The target is a hemerythrin-like domain-containing protein from Archangiaceae: MGPFEMLSGKQRELLACFEALAPGEDGLPPPGRVEEMLEELWLHVRLTERHLQPLVVRVEGQARALQEAEVLLAMHELMAELEWFPRGSLEWQVRLMALEDAALAHVRSLELQLFPRFAEALDAREQSDLVRGVAATREELWMEMRRSQSVFRALDQTDSCLI

The starting design is an 87-residue minibinder: NPFEGLTDDEDRRRARRALYFQAWAIEQLEVYLEMYRATGSEDVADLARKVHDAAERFSKRSPAPEVKRRLRRIDELMRQIDEAVAA

This is the structural model for those sequences.
Amino acid sequence: MGPFEMLSGKQRELLACFEALAPGEDGLPPPGRVEEMLEELWLHVRLTERHLQPLVVRVEGQARALQEAEVLLAMHELMAELEWFPRGSLEWQVRLMALEDAALAHVRSLELQLFPRFAEALDAREQSDLVRGVAATREELWMEMRRSQSVFRALDQTDSCLI
Amino acid sequence: NPFEGLTDDEDRRRARRALYFQAWAIEQLEVYLEMYRATGSEDVADLARKVHDAAERFSKRSPAPEVKRRLRRIDELMRQIDEAVAA
């Protein structure tokens, strides 16, 4: 499986996380679904920064890569802001919608505009190296995220009645 | 454990938010420092400033020692970029 087929598959998983945000009985996405989406989106954005941004420079030039970096910054800001506002507040809902829109547009741009260029520019060895690099980085990031969130989740369970 | 010594749930949430953003910001500023040194691109410096400003915003509301330590590192990276721009 080539690297861009693998990444497209991961992007389908990410988009499925957004579809799972359909409102529950309170008119809001279930809290666990938003957290799952944020985890997958963060992994995607970090992998994009580590492994795809150098390729954007190579095939489209620095100006395009900086445009993409600004999109990634905006998504990082929105993800951080979602933890700032109370769940269900107007500010929270507006930012969740903006994040969903930004993420969807970003994924489409990658698949329609950039992945074909990357596939043309990389030889078989480079594509094989990318598959291994992405897999290794994803594992590292996942383990770091699980360790940090496990500490927070354990504290939340101890104080669950206060949250 | 970067959360050691925090006893208030709000302080823990503020620290988590800040640490989350700071880890990303440090990596970006390191990349942008190298890119600026290699290219002299003012667009790179502008993006670095935007990353730094966002990191400050999310960091300033946390009393956590680790958040303060990382903010000093982020400030130092931005200072090095500013020095490269001035040269």

The site is mostly helical. Target residues Trp42, Leu66, Leu73, Ala80 and Trp84 offer nonpolar surface among acidic Glu70, Glu77 and Glu83 and basic Arg46 and Arg50. The binder's first two helices lie across it. Each step compares a variant with the running best, and all structures and outcomes come from computation, not experiment.

The first step is Y32W, where a tyrosine in binder helix 1 grazes target Ala69. Predicted affinity is essentially unchanged. Tryptophan also only brushes Ala69, so its larger ring probably finds little to bury.

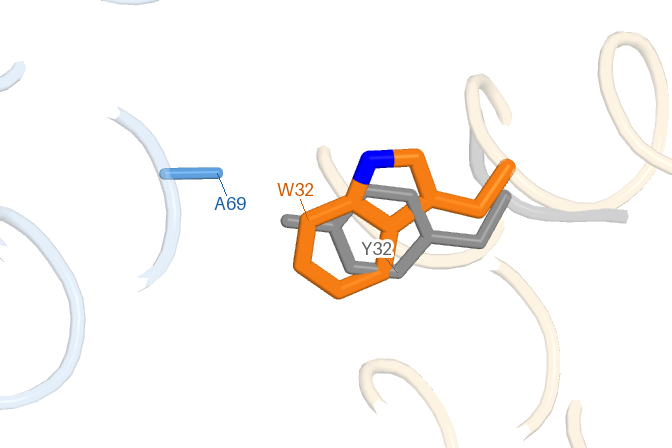
Y32W beside target Ala69, with the old side chain gray, the new one orange and target residues blue. These views use one predicted model apiece and draw its polar contacts as dashes; the text goes by what most predictions agree on, which may be fewer bonds.

Y20L replaces a helix 1 tyrosine that rests against target Trp42. The variant is predicted to bind more tightly and becomes the running best. Leucine keeps that contact, and binder Arg13 gains a salt bridge to target Glu83. A nonaromatic side chain may fit more easily beside Trp42.

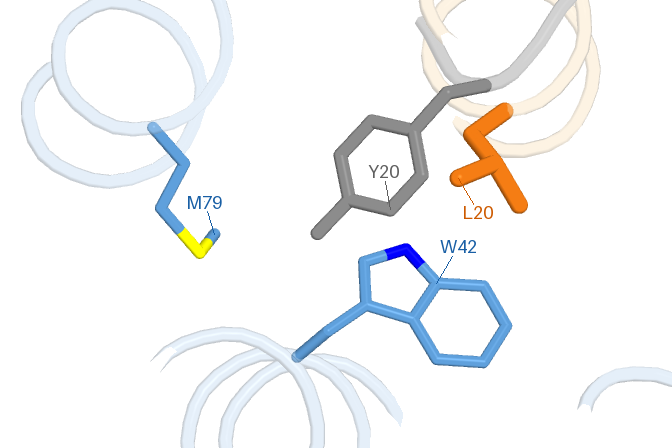
Y20L with target Trp42 and Met79.

In helix 2, R57Y, F58I and R61W come together. All three original residues touch target Trp84; Arg57 also pairs with target Glu77, and Phe58 covers target Glu77, Ala80 and Glu81. The set is predicted to be tolerated, without benefit, and is not kept. Tyrosine hydrogen-bonds to Glu81, isoleucine reaches only Ala80, and tryptophan meets Trp84, so gains and losses may cancel.

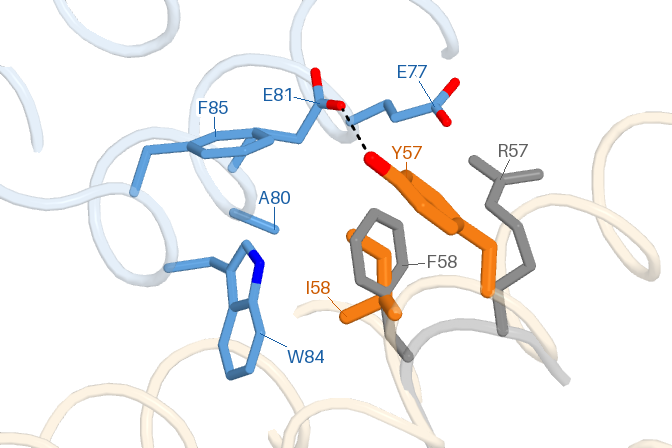
F58I and R57Y among target Glu77, Ala80, Glu81, Trp84 and Phe85.

L47E, V51L and R57I alter the same helix. Leu47 skims the target around Leu66 and Glu70, Val51 sits against target Leu73, and Arg57 bridges to target Glu77. Predicted affinity decreases sharply. The new glutamate lies near Glu70, leucine scarcely reaches Leu73, and isoleucine has no steady partner. Charge repulsion and poorer packing are plausible causes, though their shares cannot be separated.

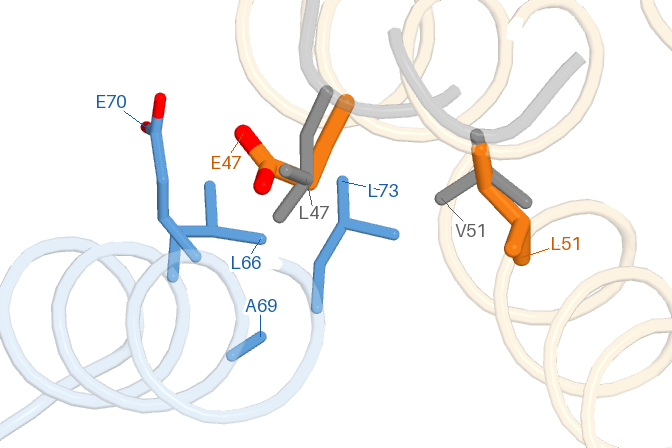
L47E and V51L facing target Leu66, Ala69, Glu70 and Leu73.

F3D changes a phenylalanine in the binder's opening loop that leans on target Phe152. Predicted binding holds level, and the running best stands. Aspartate makes no lasting contact, suggesting that this aromatic pairing contributes little.

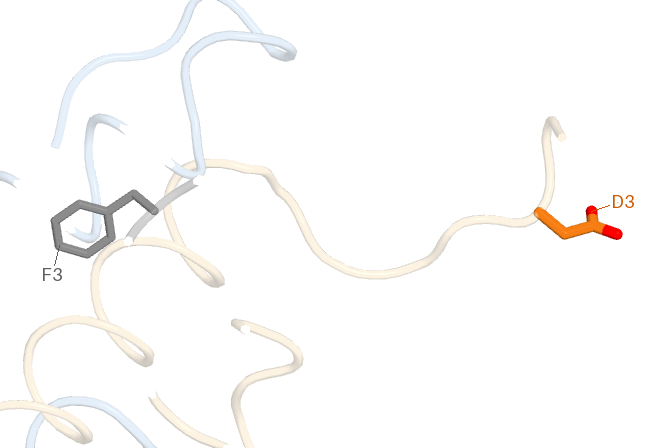
F3D, with the old binder laid onto the new pose.

Next is W24V in helix 1. The tryptophan lies against target Arg46, Glu49, Leu73 and His76, hydrogen-bonding to Glu49 and His76. The substitution is predicted to impair binding. Valine touches target Trp42, Arg46 and His76, but its side chain cannot form hydrogen bonds. With the rest of this sequence unchanged, it apparently fails to make up for the ring's lost contacts.

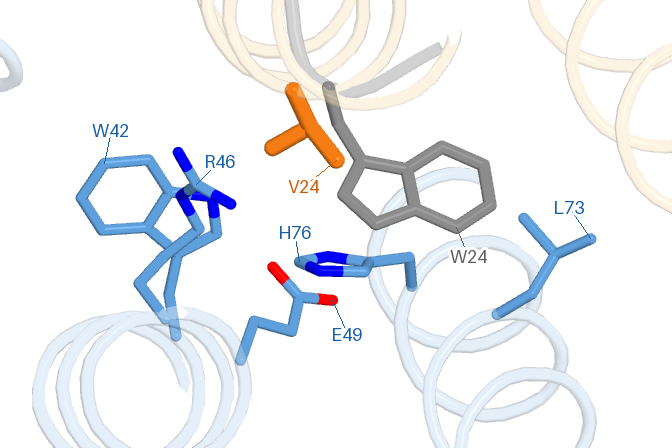
W24V amid target Trp42, Arg46, Glu49, Leu73 and His76.

F21Y adds a hydroxyl to a helix 1 ring that contacts target His76 and Glu77. This variant is predicted to bind more weakly. Tyrosine retains His76 but loses Glu77, perhaps because the polar hydroxyl is hard to accommodate and displaces the ring.

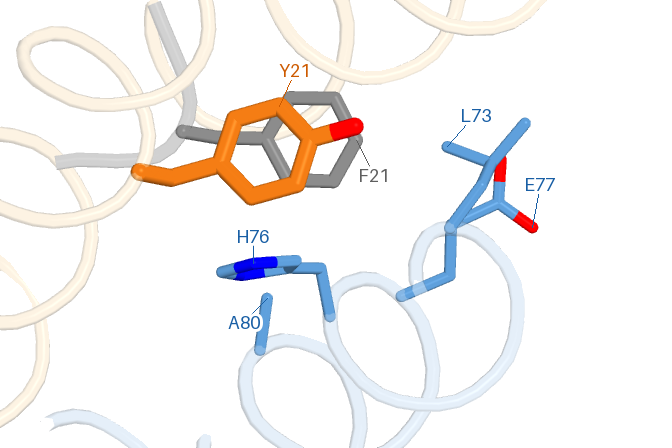
F21Y with target Leu73, His76, Glu77 and Ala80.

The next step combines R13K, E27A and V51L. In helix 1, Arg13 pairs with target Glu83 and Glu27 with target Arg46 and Arg50, while Val51 in helix 2 meets target Leu73. Together they are predicted to diminish binding greatly. Each replacement makes only glancing contact. Removing the acid beside two arginines is a likely cost, but the other substitutions may contribute.

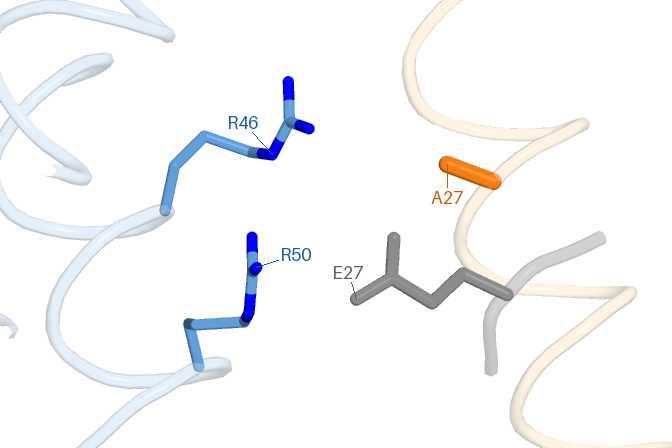
E27A opposite target Arg46 and Arg50.

D46R reverses the charge of a helix 2 aspartate with no steady target partner. Predicted affinity hardly moves, so aspartate stays. The arginine does form a salt bridge with target Glu70, but such a pair at the edge of an interface may barely repay the cost of displacing water.

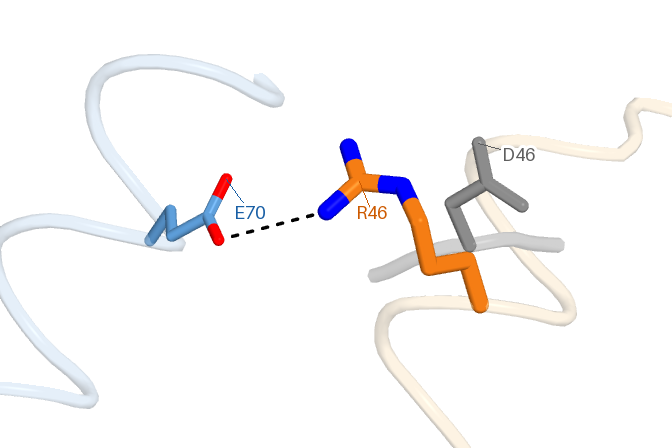
D46R near target Glu70.

In helix 1, R12W replaces an arginine that brushes target Phe152. The substitution is predicted to be neutral and is left behind. Tryptophan settles against Phe152, another hint that aromatic contact with this residue is worth little.

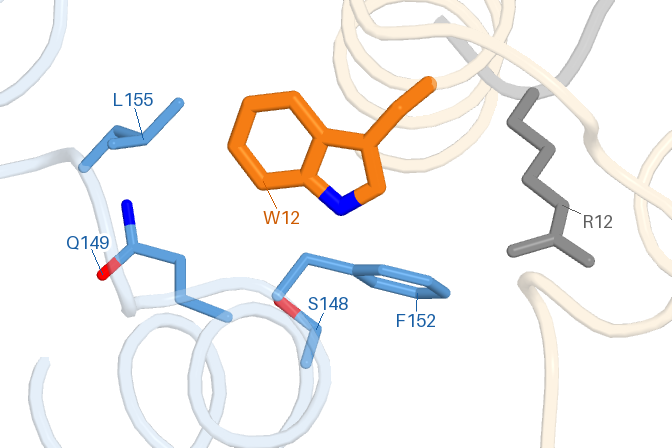
R12W with target Ser148, Gln149, Phe152 and Leu155.

K50S shortens a helix 2 lysine that pairs with target Glu70 and lies along target Leu73. It is predicted to be tolerated, though it does not displace the running best. Serine loses the salt bridge and only grazes Leu73, so the lysine's contacts appear dispensable.

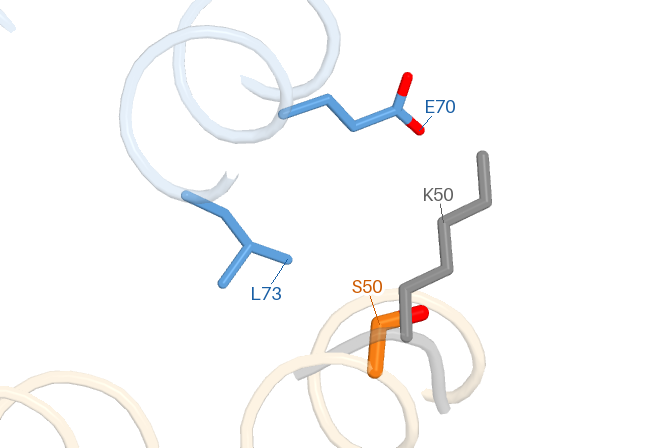
K50S beside target Glu70 and Leu73.

R12Q and A23M change helix 1 residues that lightly touch target Phe152 and Arg46, respectively. The pair leaves predicted binding about the same and is not carried forward. Glutamine hydrogen-bonds to target Asp156, and methionine reaches target Trp42 and Glu144. These added contacts do not explain the flat result.

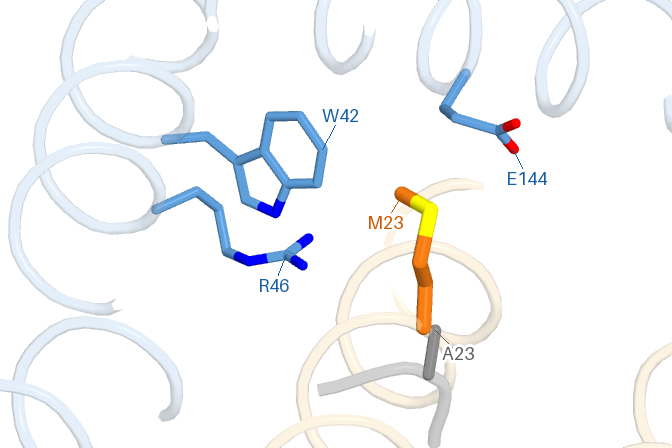
A23M with target Trp42, Arg46 and Glu144.

L20R and S41D follow. Leu20 rests on target Trp42, while Ser41, in the loop between the binder's first two helices, skims target Gln62 and Leu66. Predicted affinity increases, and both substitutions join the running best. Arg20 takes over from binder Arg13 in bridging to target Glu83, and Asp41 hydrogen-bonds to Gln62. Either polar contact could account for the gain.

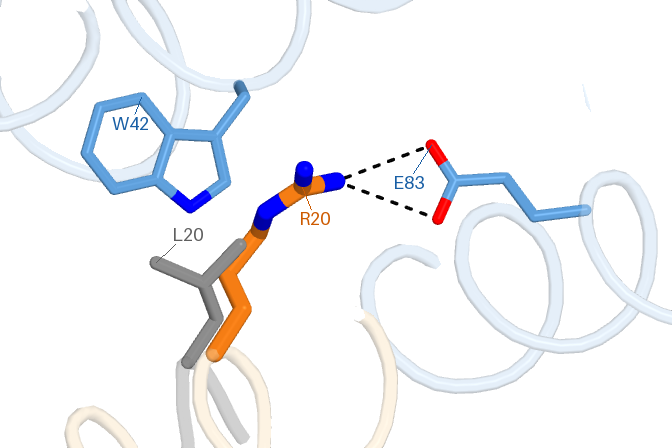
L20R with target Trp42 and Glu83.

R61W now appears alone, replacing the helix 2 arginine that lies against target Trp84. The variant is predicted to bind about as tightly, and arginine remains. Tryptophan touches target Ala80 as well as Trp84, but binder Arg20 loses its bridge to target Glu83, possibly offsetting the extra packing.

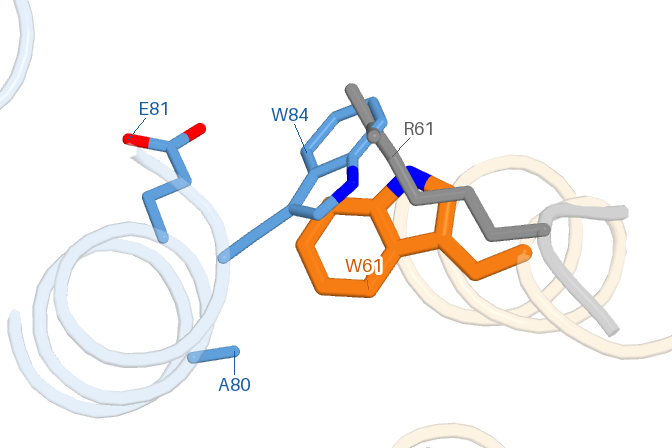
R61W beside target Ala80, Glu81 and Trp84.

E27Y and K50H replace the glutamate paired with target Arg46 and Arg50 and the lysine paired with target Glu70. The combination is predicted to be severely damaging. The binder adopts a different pose, with tyrosine against target Asp26 and histidine brushing target Leu90. Since serine is tolerated at position 50, losing Glu27 is the likelier cause, although histidine could bring its own penalty.

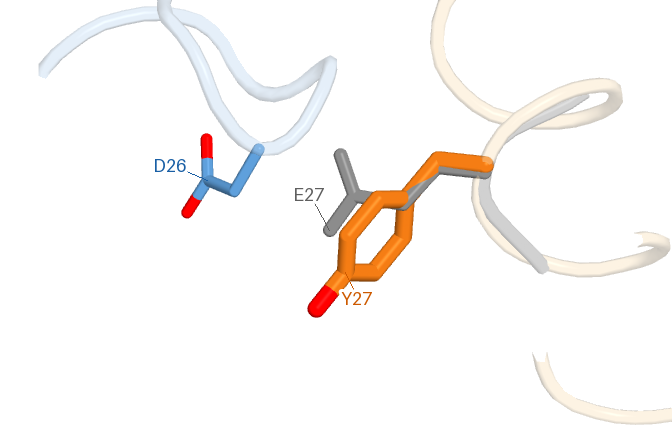
E27Y near target Asp26, with the old binder laid onto the new pose.

P2D changes a loop proline with no steady target contact, and its companion F58I trims the helix 2 ring facing the target around Glu77 and Ala80. No real change in affinity is predicted, and neither is kept. Aspartate finds no partner, while isoleucine still meets Glu77 and Ala80, suggesting that a smaller hydrophobic residue suffices.

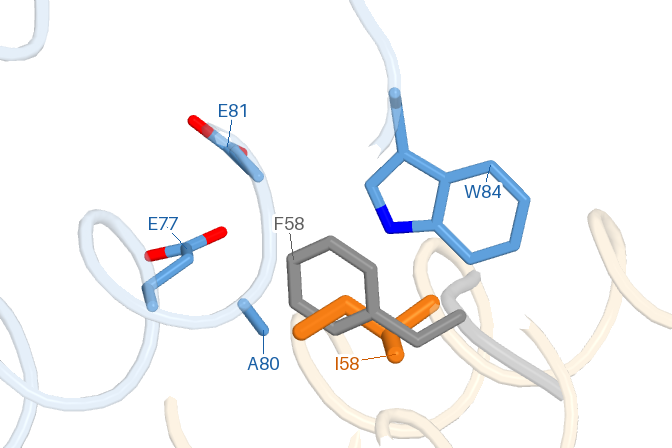
F58I with target Glu77, Ala80, Glu81 and Trp84.

D11K, R17G and W24A all fall in helix 1. Asp11 has no stable target contact, Arg17 touches target Trp84 and hydrogen-bonds to the backbone of target Glu83, and Trp24 spans target Arg46, Glu49, Leu73 and His76. The trio is predicted to improve binding and becomes the running best. Lysine remains free of the target, glycine grazes target Ala80 and Glu83, and alanine touches His76.

The pose also shifts: binder Arg13 now hydrogen-bonds to the Glu83 backbone, binder Ala15 meets target Phe152, and binder Arg16 pairs with target Glu35. Removing two bulky side chains together may let the helix reseat in a way that W24V alone does not, but no single substitution can take the credit.

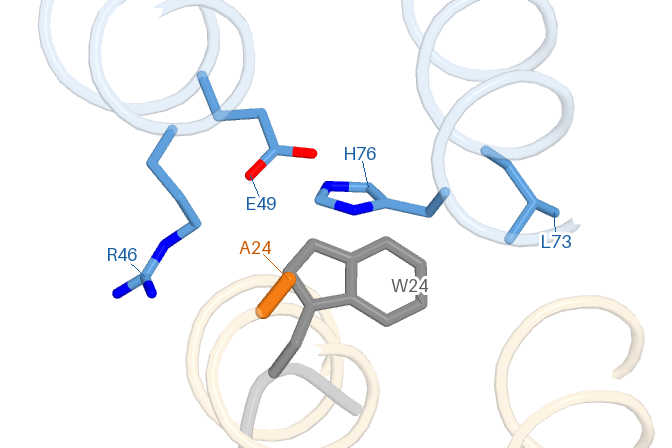
W24A with target Arg46, Glu49, Leu73 and His76.

This variant is the best overall. It carries D11K, R17G, Y20R, W24A and S41D, has a confidently modelled interface, and is predicted to bind far more tightly than the start: NPFEGLTDDEKRRRARGALRFQAAAIEQLEVYLEMYRATGDEDVADLARKVHDAAERFSKRSPAPEVKRRLRRIDELMRQIDEAVAA

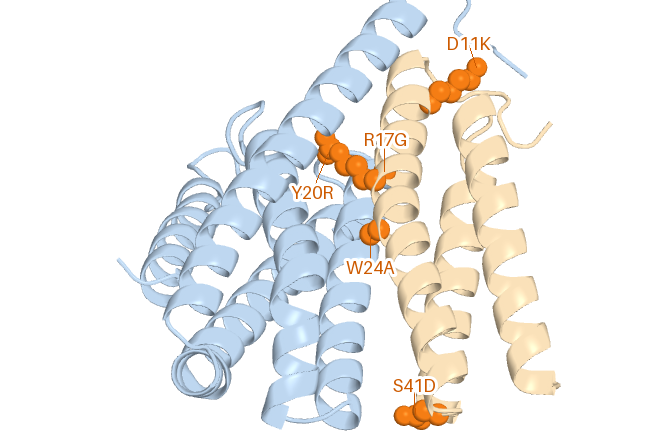
The final complex, with the target pale blue, the binder pale orange and side chains that differ from the start as orange spheres.

For this target, the predictions favor matched charges around a snug nonpolar center. On binder helix 1, that means an acid at position 27 facing target Arg46 and Arg50, and phenylalanine rather than tyrosine at 21. Position 20 does better with leucine than tyrosine, and the best design has arginine there, reaching target Trp42, Glu35, Glu39 and Glu83, together with Asp41 in the binder's loop. Position 24 depends on context: tryptophan beats valine, yet alanine is favored in company with binder Gly17 and Lys11.

On helix 2, the predictions favor keeping Leu47 and Val51 against target Leu66 and Leu73, although the evidence comes from combined substitutions. Position 58 accepts phenylalanine or isoleucine, and extra aromatic bulk at binder positions 12, 32 or 61 brings no predicted gain. The changes to avoid are those found in the variants with the weakest predicted binding: removing binder Glu27, enlarging binder Val51 to leucine, and placing an acid beside target Glu70.